Nanobody substitutions against a phage tail assembly chaperone

The target is a phage tail assembly chaperone from Pseudomonadota, or possibly one domain of it: MNYKSLLKPNSAPTEIPALGQKVFVRRLSSTELDDYLKAIDRETDNDKLNVLGIELFLGALVNEDGSKPKKTDLPTVAELLAVHAPGDLKEAVMDVQRNSYGTLETARKN

The starting nanobody, numbered sequentially along its chain, is: QVQLQESGGGLVQPGGSLRLSCAASGTDISLSVMGWYRQAPGKERELVASIDPVGVLKYAESVEGRFTISRDNVKNTLYLQMNSLKPEDTAMYYCRDMFTGSWGQGTQVTVSS

Modelled complex:
Amino acid sequence: MNYKSLLKPNSAPTEIPALGQKVFVRRLSSTELDDYLKAIDRETDNDKLNVLGIELFLGALVNEDGSKPKKTDLPTVAELLAVHAPGDLKEAVMDVQRNSYGTLETARKN
Amino acid sequence: QVQLQESGGGLVQPGGSLRLSCAASGTDISLSVMGWYRQAPGKERELVASIDPVGVLKYAESVEGRFTISRDNVKNTLYLQMNSLKPEDTAMYYCRDMFTGSWGQGTQVTVSS
Repeated sequence: MNYKSLLKPNSAPTEIPALGQKVFVRRLSSTELDDYLKAIDRETDNDKLNVLGIELFLGALVNEDGSKPKKTDLPTVAELLAVHAPGDLKEAVMDVQRNSYGTLETARKN
Repeated sequence: QVQLQESGGGLVQPGGSLRLSCAASGTDISLSVMGWYRQAPGKERELVASIDPVGVLKYAESVEGRFTISRDNVKNTLYLQMNSLKPEDTAMYYCRDMFTGSWGQGTQVTVSS
């Protein structure tokens, strides 16, 4: 048995409401989540923290079939900041994390 | 609105122990990544320990084996047990909800003979 086959992720995309519409997100890997947490550990500037969070959200977006969206089909961080309230952006970023940790359903009930 | 209130700091001799508490409201800490940070005079704030929603613990190398992060989900309270304290552990210690980015006000720990 070649257990390198375990490197192929097998989770289907999750449909979540975010920023006024339904989007599809993948679960971020343990390394991706760790790298994000390390980046925000070193950062104290709120504007830069918001950028890091929105980049995490954008990096989690997938097409319904799980494929990577074209770069031209994604908004920029600046475009999202220009049109969405800070609370809505923060909620979208939190839901991508919750989905990846497997806690999204529990957070919605609370 | 997330509120985090640290307590348990104080003056202790080298080799001593302290237990820090962080009472949280407006957030469920069991569903977040929670962290303890510290900032010594003239230094940048640094992550000391974290606990994620699935229970994975992480520690700075300087404190591993001496500090233990834990949480009480019923009391919605985060803890840092600090053993074998050294003068270099002297700092203001902060609780952080890393999903929301919210900080507590901090509690001072001073390790001095």

All structures and outcomes here are computed predictions about the interface, not measurements.

1. How does a candidate with D52→R in CDR2 and R96→N and T100→D in CDR3 compare with the starting nanobody, the current lead? Result: It scores below the lead. In the lead, the binder's D52 lies against target Y101, R96 hydrogen-bonds to the backbone of target I40, and T100 touches target M94 while its backbone bonds to target K90. The candidate cannot be placed reliably on the target, so its new contacts are unknown and no single substitution can be blamed.

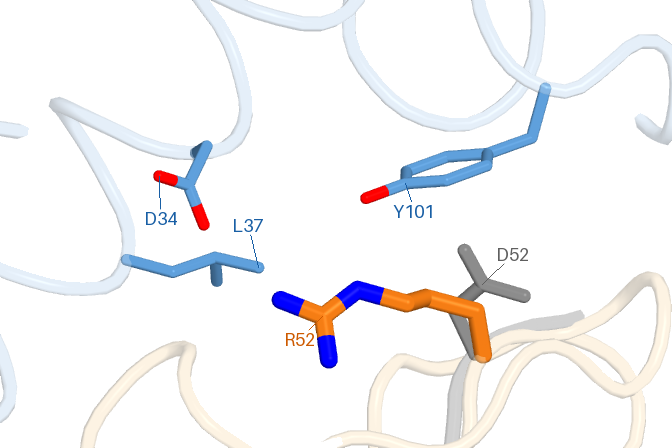
D52→R near target D34, L37 and Y101, with the candidate laid onto the lead's pose and the old side chain gray, the new one orange and target residues blue. Each close-up shows one of several predicted models, with close polar atoms joined by dashes; the text goes by what most predictions agree on, which may be fewer bonds.

2. What happens with D52→H in CDR2 and F99→I in CDR3? Result: This candidate is a poorer predicted binder than the current lead. Both original residues touch target Y101, and F99 also rests on target Q97. The pair therefore alters two neighbors of the same tyrosine, but the modelled complex is too uncertain to show which change matters.

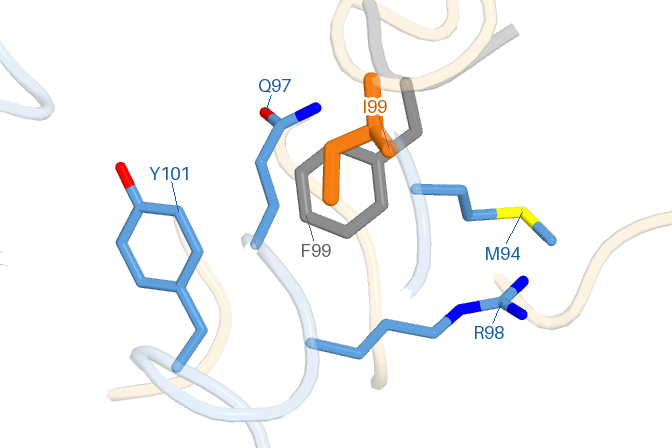
F99→I beside target M94, Q97, R98 and Y101.

3. What is the effect of L31→Y in CDR1 with R96→Y and T100→D in CDR3? Result: The combination ranks lower. In the current lead, L31 nestles against target T103, T106 and A107, while R96 and T100 bond to the target's backbone. Larger rings and a new negative charge may fit these sites poorly, though there is no dependable pose to check this against.

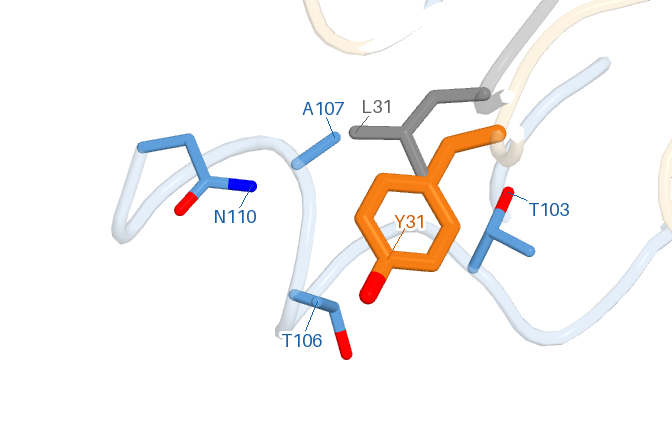
L31→Y beside target T103, T106, A107 and N110.

4. How does V54→N in CDR2 fare on its own? Result: It is predicted to be helpful, and this candidate becomes the current lead. Valine only grazes target Y101, whereas asparagine hydrogen-bonds to that residue's backbone. An amide can pair with backbone atoms as a hydrocarbon side chain cannot, which plausibly explains the gain. Elsewhere, the backbone of the binder's F99 gains a bond to target Q97, and the binder's V33 loses contact with target L37.

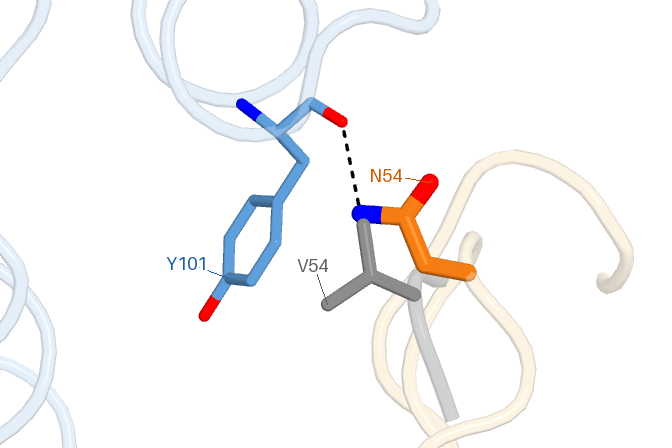
V54→N next to target Y101.

5. What does D52→H do as the only substitution? Result: The candidate is predicted to bind more weakly than the current lead, so D52 stays. The aspartate's contact with target Y101 gives way to an uncertain pose. Histidine is larger and lacks the negative charge, and either difference could matter. This substitution may also account for the outcome of candidate 2, leaving the effect of F99→I open.

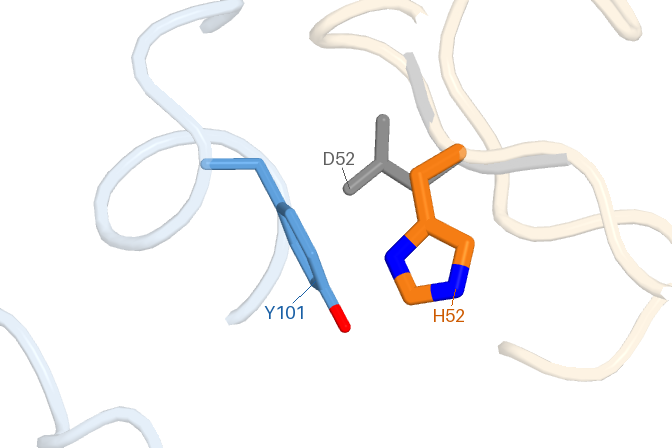
D52→H next to target Y101, with the candidate superimposed on the lead's pose.

6. Where does a candidate with D52→S in CDR2 and G101→K in CDR3 rank? Result: It ranks lower than the current lead and has no trustworthy placement. In the lead, D52 meets target Y101, and the binder's G101 just brushes target L49. Serine is small, so bulk cannot be a shared explanation for the losses with D52 replaced. Aspartate's charge or shape may matter, although the added lysine could be responsible here.

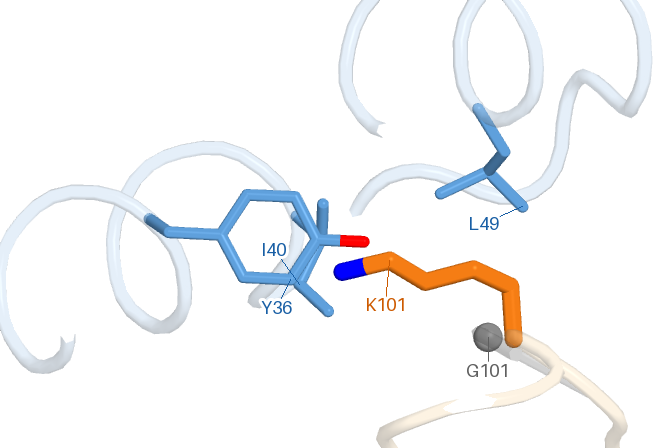
G101→K near target Y36, I40 and L49, with the candidate laid onto the lead's pose.

7. What follows from pairing F99→G with G101→R, both in CDR3? Result: The pair is predicted to be harmful. The current lead's F99 lies against target Q97, R98 and Y101, and glycine has no side chain to fill that space. Arginine meanwhile brings a charge to a position near the hydrophobic target L49. Either could be costly, but the candidate's position on the target is unresolved.

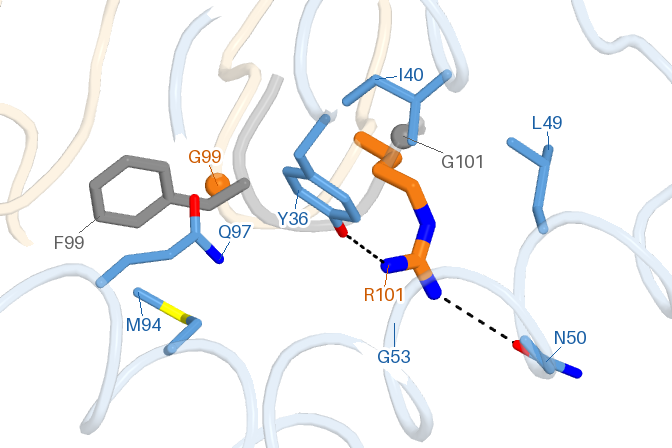
F99→G and G101→R with target Y36, I40, L49, N50, G53, M94 and Q97.

8. How do L31→D in CDR1 and P53→V and N54→V in CDR2 perform together? Result: The candidate scores far below the current lead. In the lead, L31 touches target T103, P53 rests on target Y101 and T103, and N54 bonds to the backbone of Y101. The changes charge a hydrophobic position, remove proline's rigidity and undo the substitution of candidate 4. No credible pose emerges to apportion the loss.

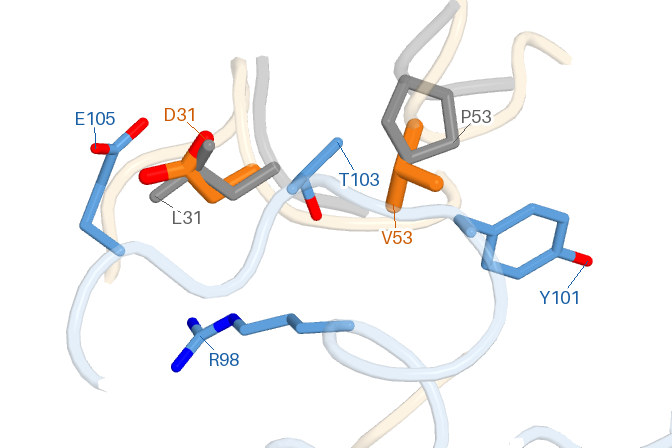
L31→D and P53→V near target R98, Y101, T103 and E105.

9. What comes of K58→T in CDR2 together with F99→W in CDR3? Result: This is a much poorer predicted binder, with an uncertain placement. The current lead's K58 forms a salt bridge with target D34, which the short, uncharged threonine cannot do. Tryptophan also enlarges the ring that sits against target Q97, R98 and Y101. This candidate cannot separate the two effects.

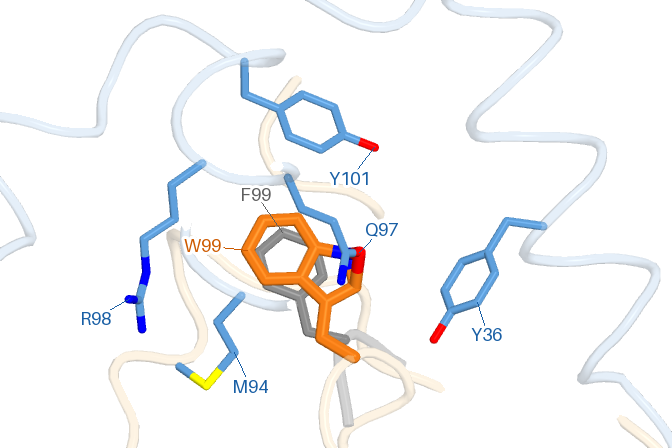
F99→W among target Y36, M94, Q97, R98 and Y101.

10. And what does F99→W do by itself? Result: The candidate ranks far lower than the current lead, again without a reliable pose. The space that phenylalanine occupies beside target Q97, R98 and Y101 is probably too tight for tryptophan's double ring. Since this substitution alone produces a large loss, candidate 9 says little about the value of the binder's K58.

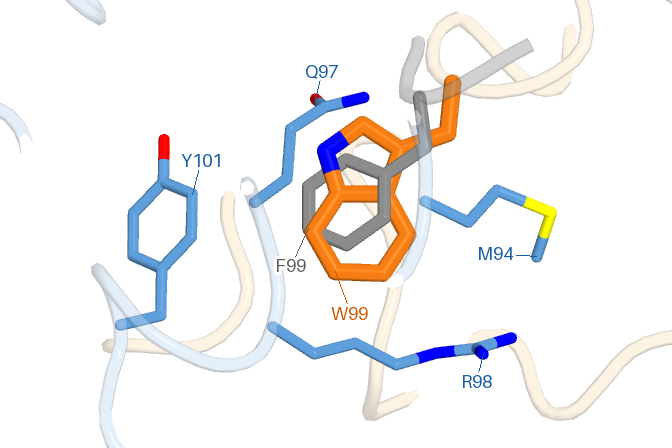
F99→W beside target M94, Q97, R98 and Y101.

11. How does the nanobody respond to M98→L and F99→I in CDR3? Result: It is predicted to bind much more tightly, and this candidate takes over as the current lead. L98 keeps methionine's contact with target L37. I99 still touches target Q97 and Y101, but meets M94 in place of R98 and lacks F99's backbone bond to Q97. The binder's T100 regains its backbone bond to target K90, while R96 loses its bond to target I40. Compact, branched hydrophobic side chains may fit these helical surfaces better, though neither substitution is tested alone.

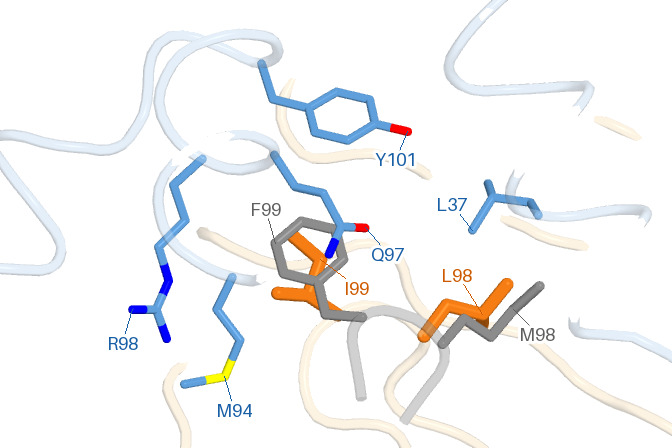
M98→L and F99→I with target L37, M94, Q97, R98 and Y101.

12. What difference does I29→V make in CDR1? Result: The substitution is predicted to be harmless, scoring about level with the current lead, which is kept. Neither isoleucine nor valine makes a lasting contact with the target here. Trimming one carbon from such a side chain would be expected to matter little.

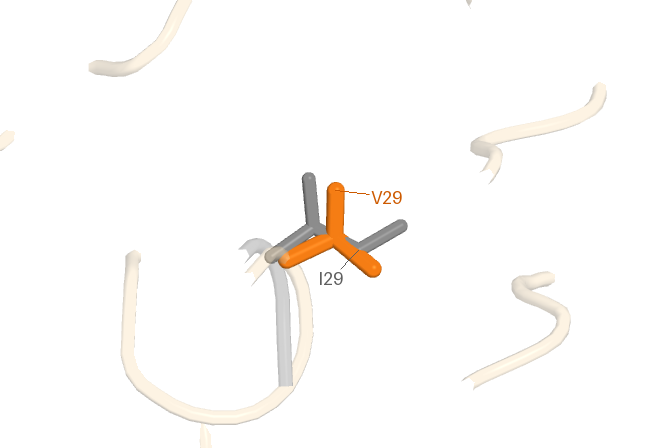
I29→V, with no target residue close enough to be drawn.

13. How do D28→G and V33→I, both in CDR1, compare with the current lead? Result: The candidate scores far below it. D28 hydrogen-bonds to target N110, whereas glycine makes no persistent contact. I33 keeps valine's contact with target Y101 and adds target L37, but the binder's I99 loses touch with Y101. The added contact evidently does not secure a better rank. The loss may reflect the missing side chain at 28, crowding at 33, or both.

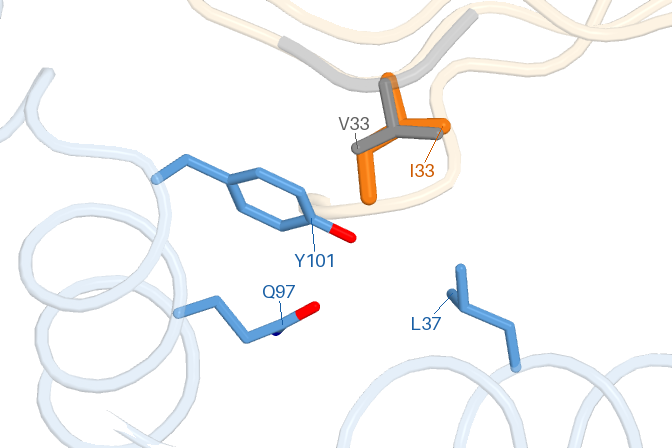
V33→I near target L37, Q97 and Y101.

14. What happens when CDR1 takes both L31→Y and V33→Y? Result: The candidate is predicted to bind much more weakly. In the current lead, L31 fits against target T103, T106 and A107, and V33 against target Y101. Tyrosines may be too bulky for these sites, consistent with the lower ranks of candidates 3 and 13. The pose is too doubtful to confirm any clash.

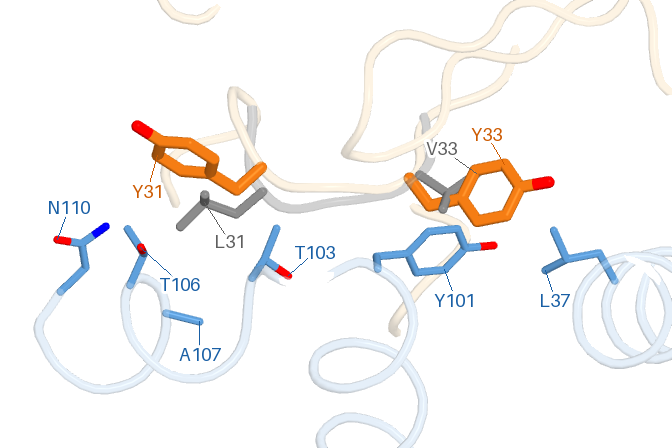
L31→Y and V33→Y near target L37, Y101, T103, T106, A107 and N110, with the candidate superimposed on the lead's pose.

15. How does a candidate with R96→L and L98→V in CDR3 score? Result: It scores far below the current lead. R96 lightly touches target I40 and D41, while leucine holds no stable contact there. V98 still meets target L37, but the binder's framework residue Y37 loses its hydrogen bond to target D41. Arginine's reach and positive charge may help organize this acidic spot, although the shorter side chain at 98 could also contribute.

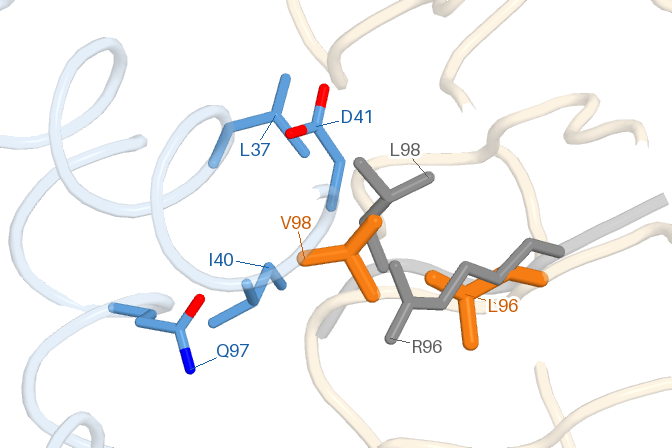
R96→L and L98→V with target L37, I40, D41 and Q97.

16. What is the outcome of D28→L and S30→R in CDR1 with G101→L in CDR3? Result: The candidate is a far better predicted binder and becomes the current lead. L28 lies against target N110 in place of aspartate's hydrogen bond. Where serine and glycine had no regular contacts, R30 grazes target T106 and N110, and the binder's L101 brushes target Y36, I40 and L49. Leucine plausibly suits that hydrophobic patch, but such light contacts do not fully explain the gain or single out one substitution. The binder's I99 loses contact with target Y101, so that same loss is unlikely to explain candidate 13 by itself.

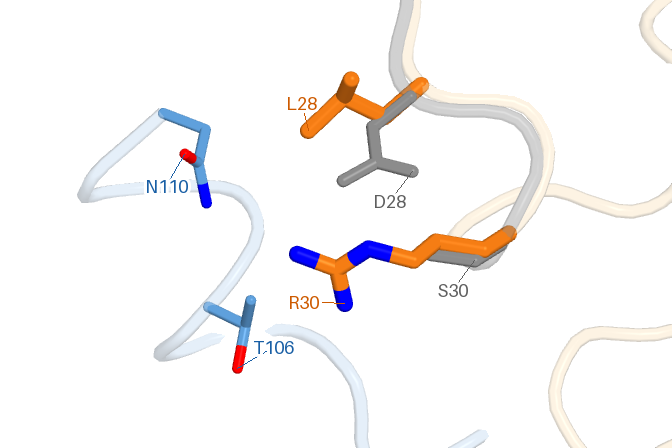
D28→L and S30→R beside target T106 and N110.

17. What do R96→L and L98→D do together in CDR3? Result: They are predicted to be harmful, and the nanobody adopts a different pose. In the current lead, R96 once more bonds to the backbone of target I40, and L98 rests on target L37. In the candidate, L96 lies against target L104, which D98 only skims. Losing the arginine and putting a charge opposite the hydrophobic L37 may each disfavor the original arrangement.

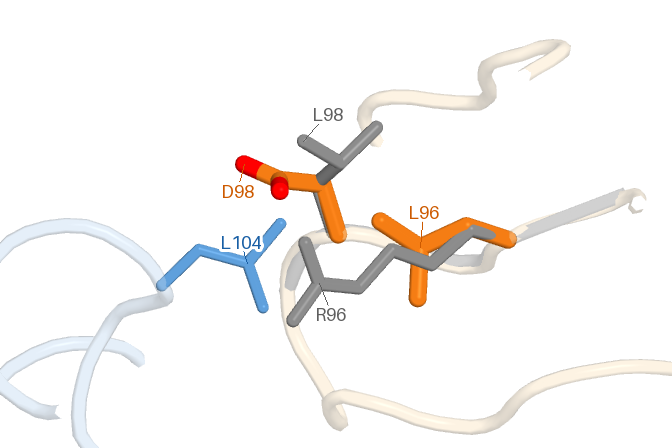
R96→L and L98→D near target L104, with the previous binder laid onto the new pose.

The best design overall is candidate 16, which carries D28→L, S30→R, V54→N, M98→L, F99→I and G101→L. It ranks far higher than the starting nanobody, and its interface is predicted with confidence. Its sequence is: QVQLQESGGGLVQPGGSLRLSCAASGTLIRLSVMGWYRQAPGKERELVASIDPNGVLKYAESVEGRFTISRDNVKNTLYLQMNSLKPEDTAMYYCRDLITLSWGQGTQVTVSS

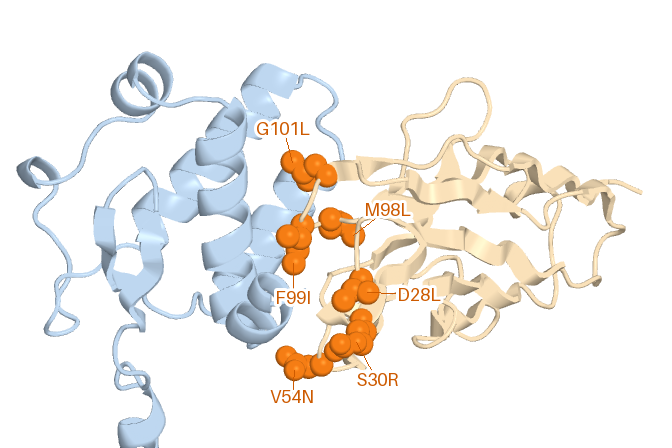
The whole final complex, with the target pale blue, the binder pale orange and side chains that differ from the start shown as orange spheres.

Against this target, the predictions favor close-fitting hydrophobic side chains on a largely helical surface, supported by polar contacts. Target Y101 is central, touched by the binder's V33, D52 and P53. The binder's L31 covers target T103, T106 and A107, L98 meets target L37, and I99 meets target M94 and Q97. Leucines at binder positions 28 and 101 and arginine at 30 are favored as a group.

The polar contacts of the best design join binder Y37 to target D41, binder K58 to target D34, binder R96 to the backbone of target I40, and the backbone of binder T100 to target K90. Asparagine is favored over valine at binder position 54, although its hydrogen bond is not among the final design's main contacts.

The clearest things to avoid in the binder, each predicted to be harmful alone, are tryptophan at 99 and histidine at 52. With less certainty, since they appear only in combinations, the predictions also disfavor other replacements of D52, any tested replacement of R96, larger residues at 31 and 33, aspartate at 31, 98 or 100, glycine at 28 or 99, and positive charge at 101.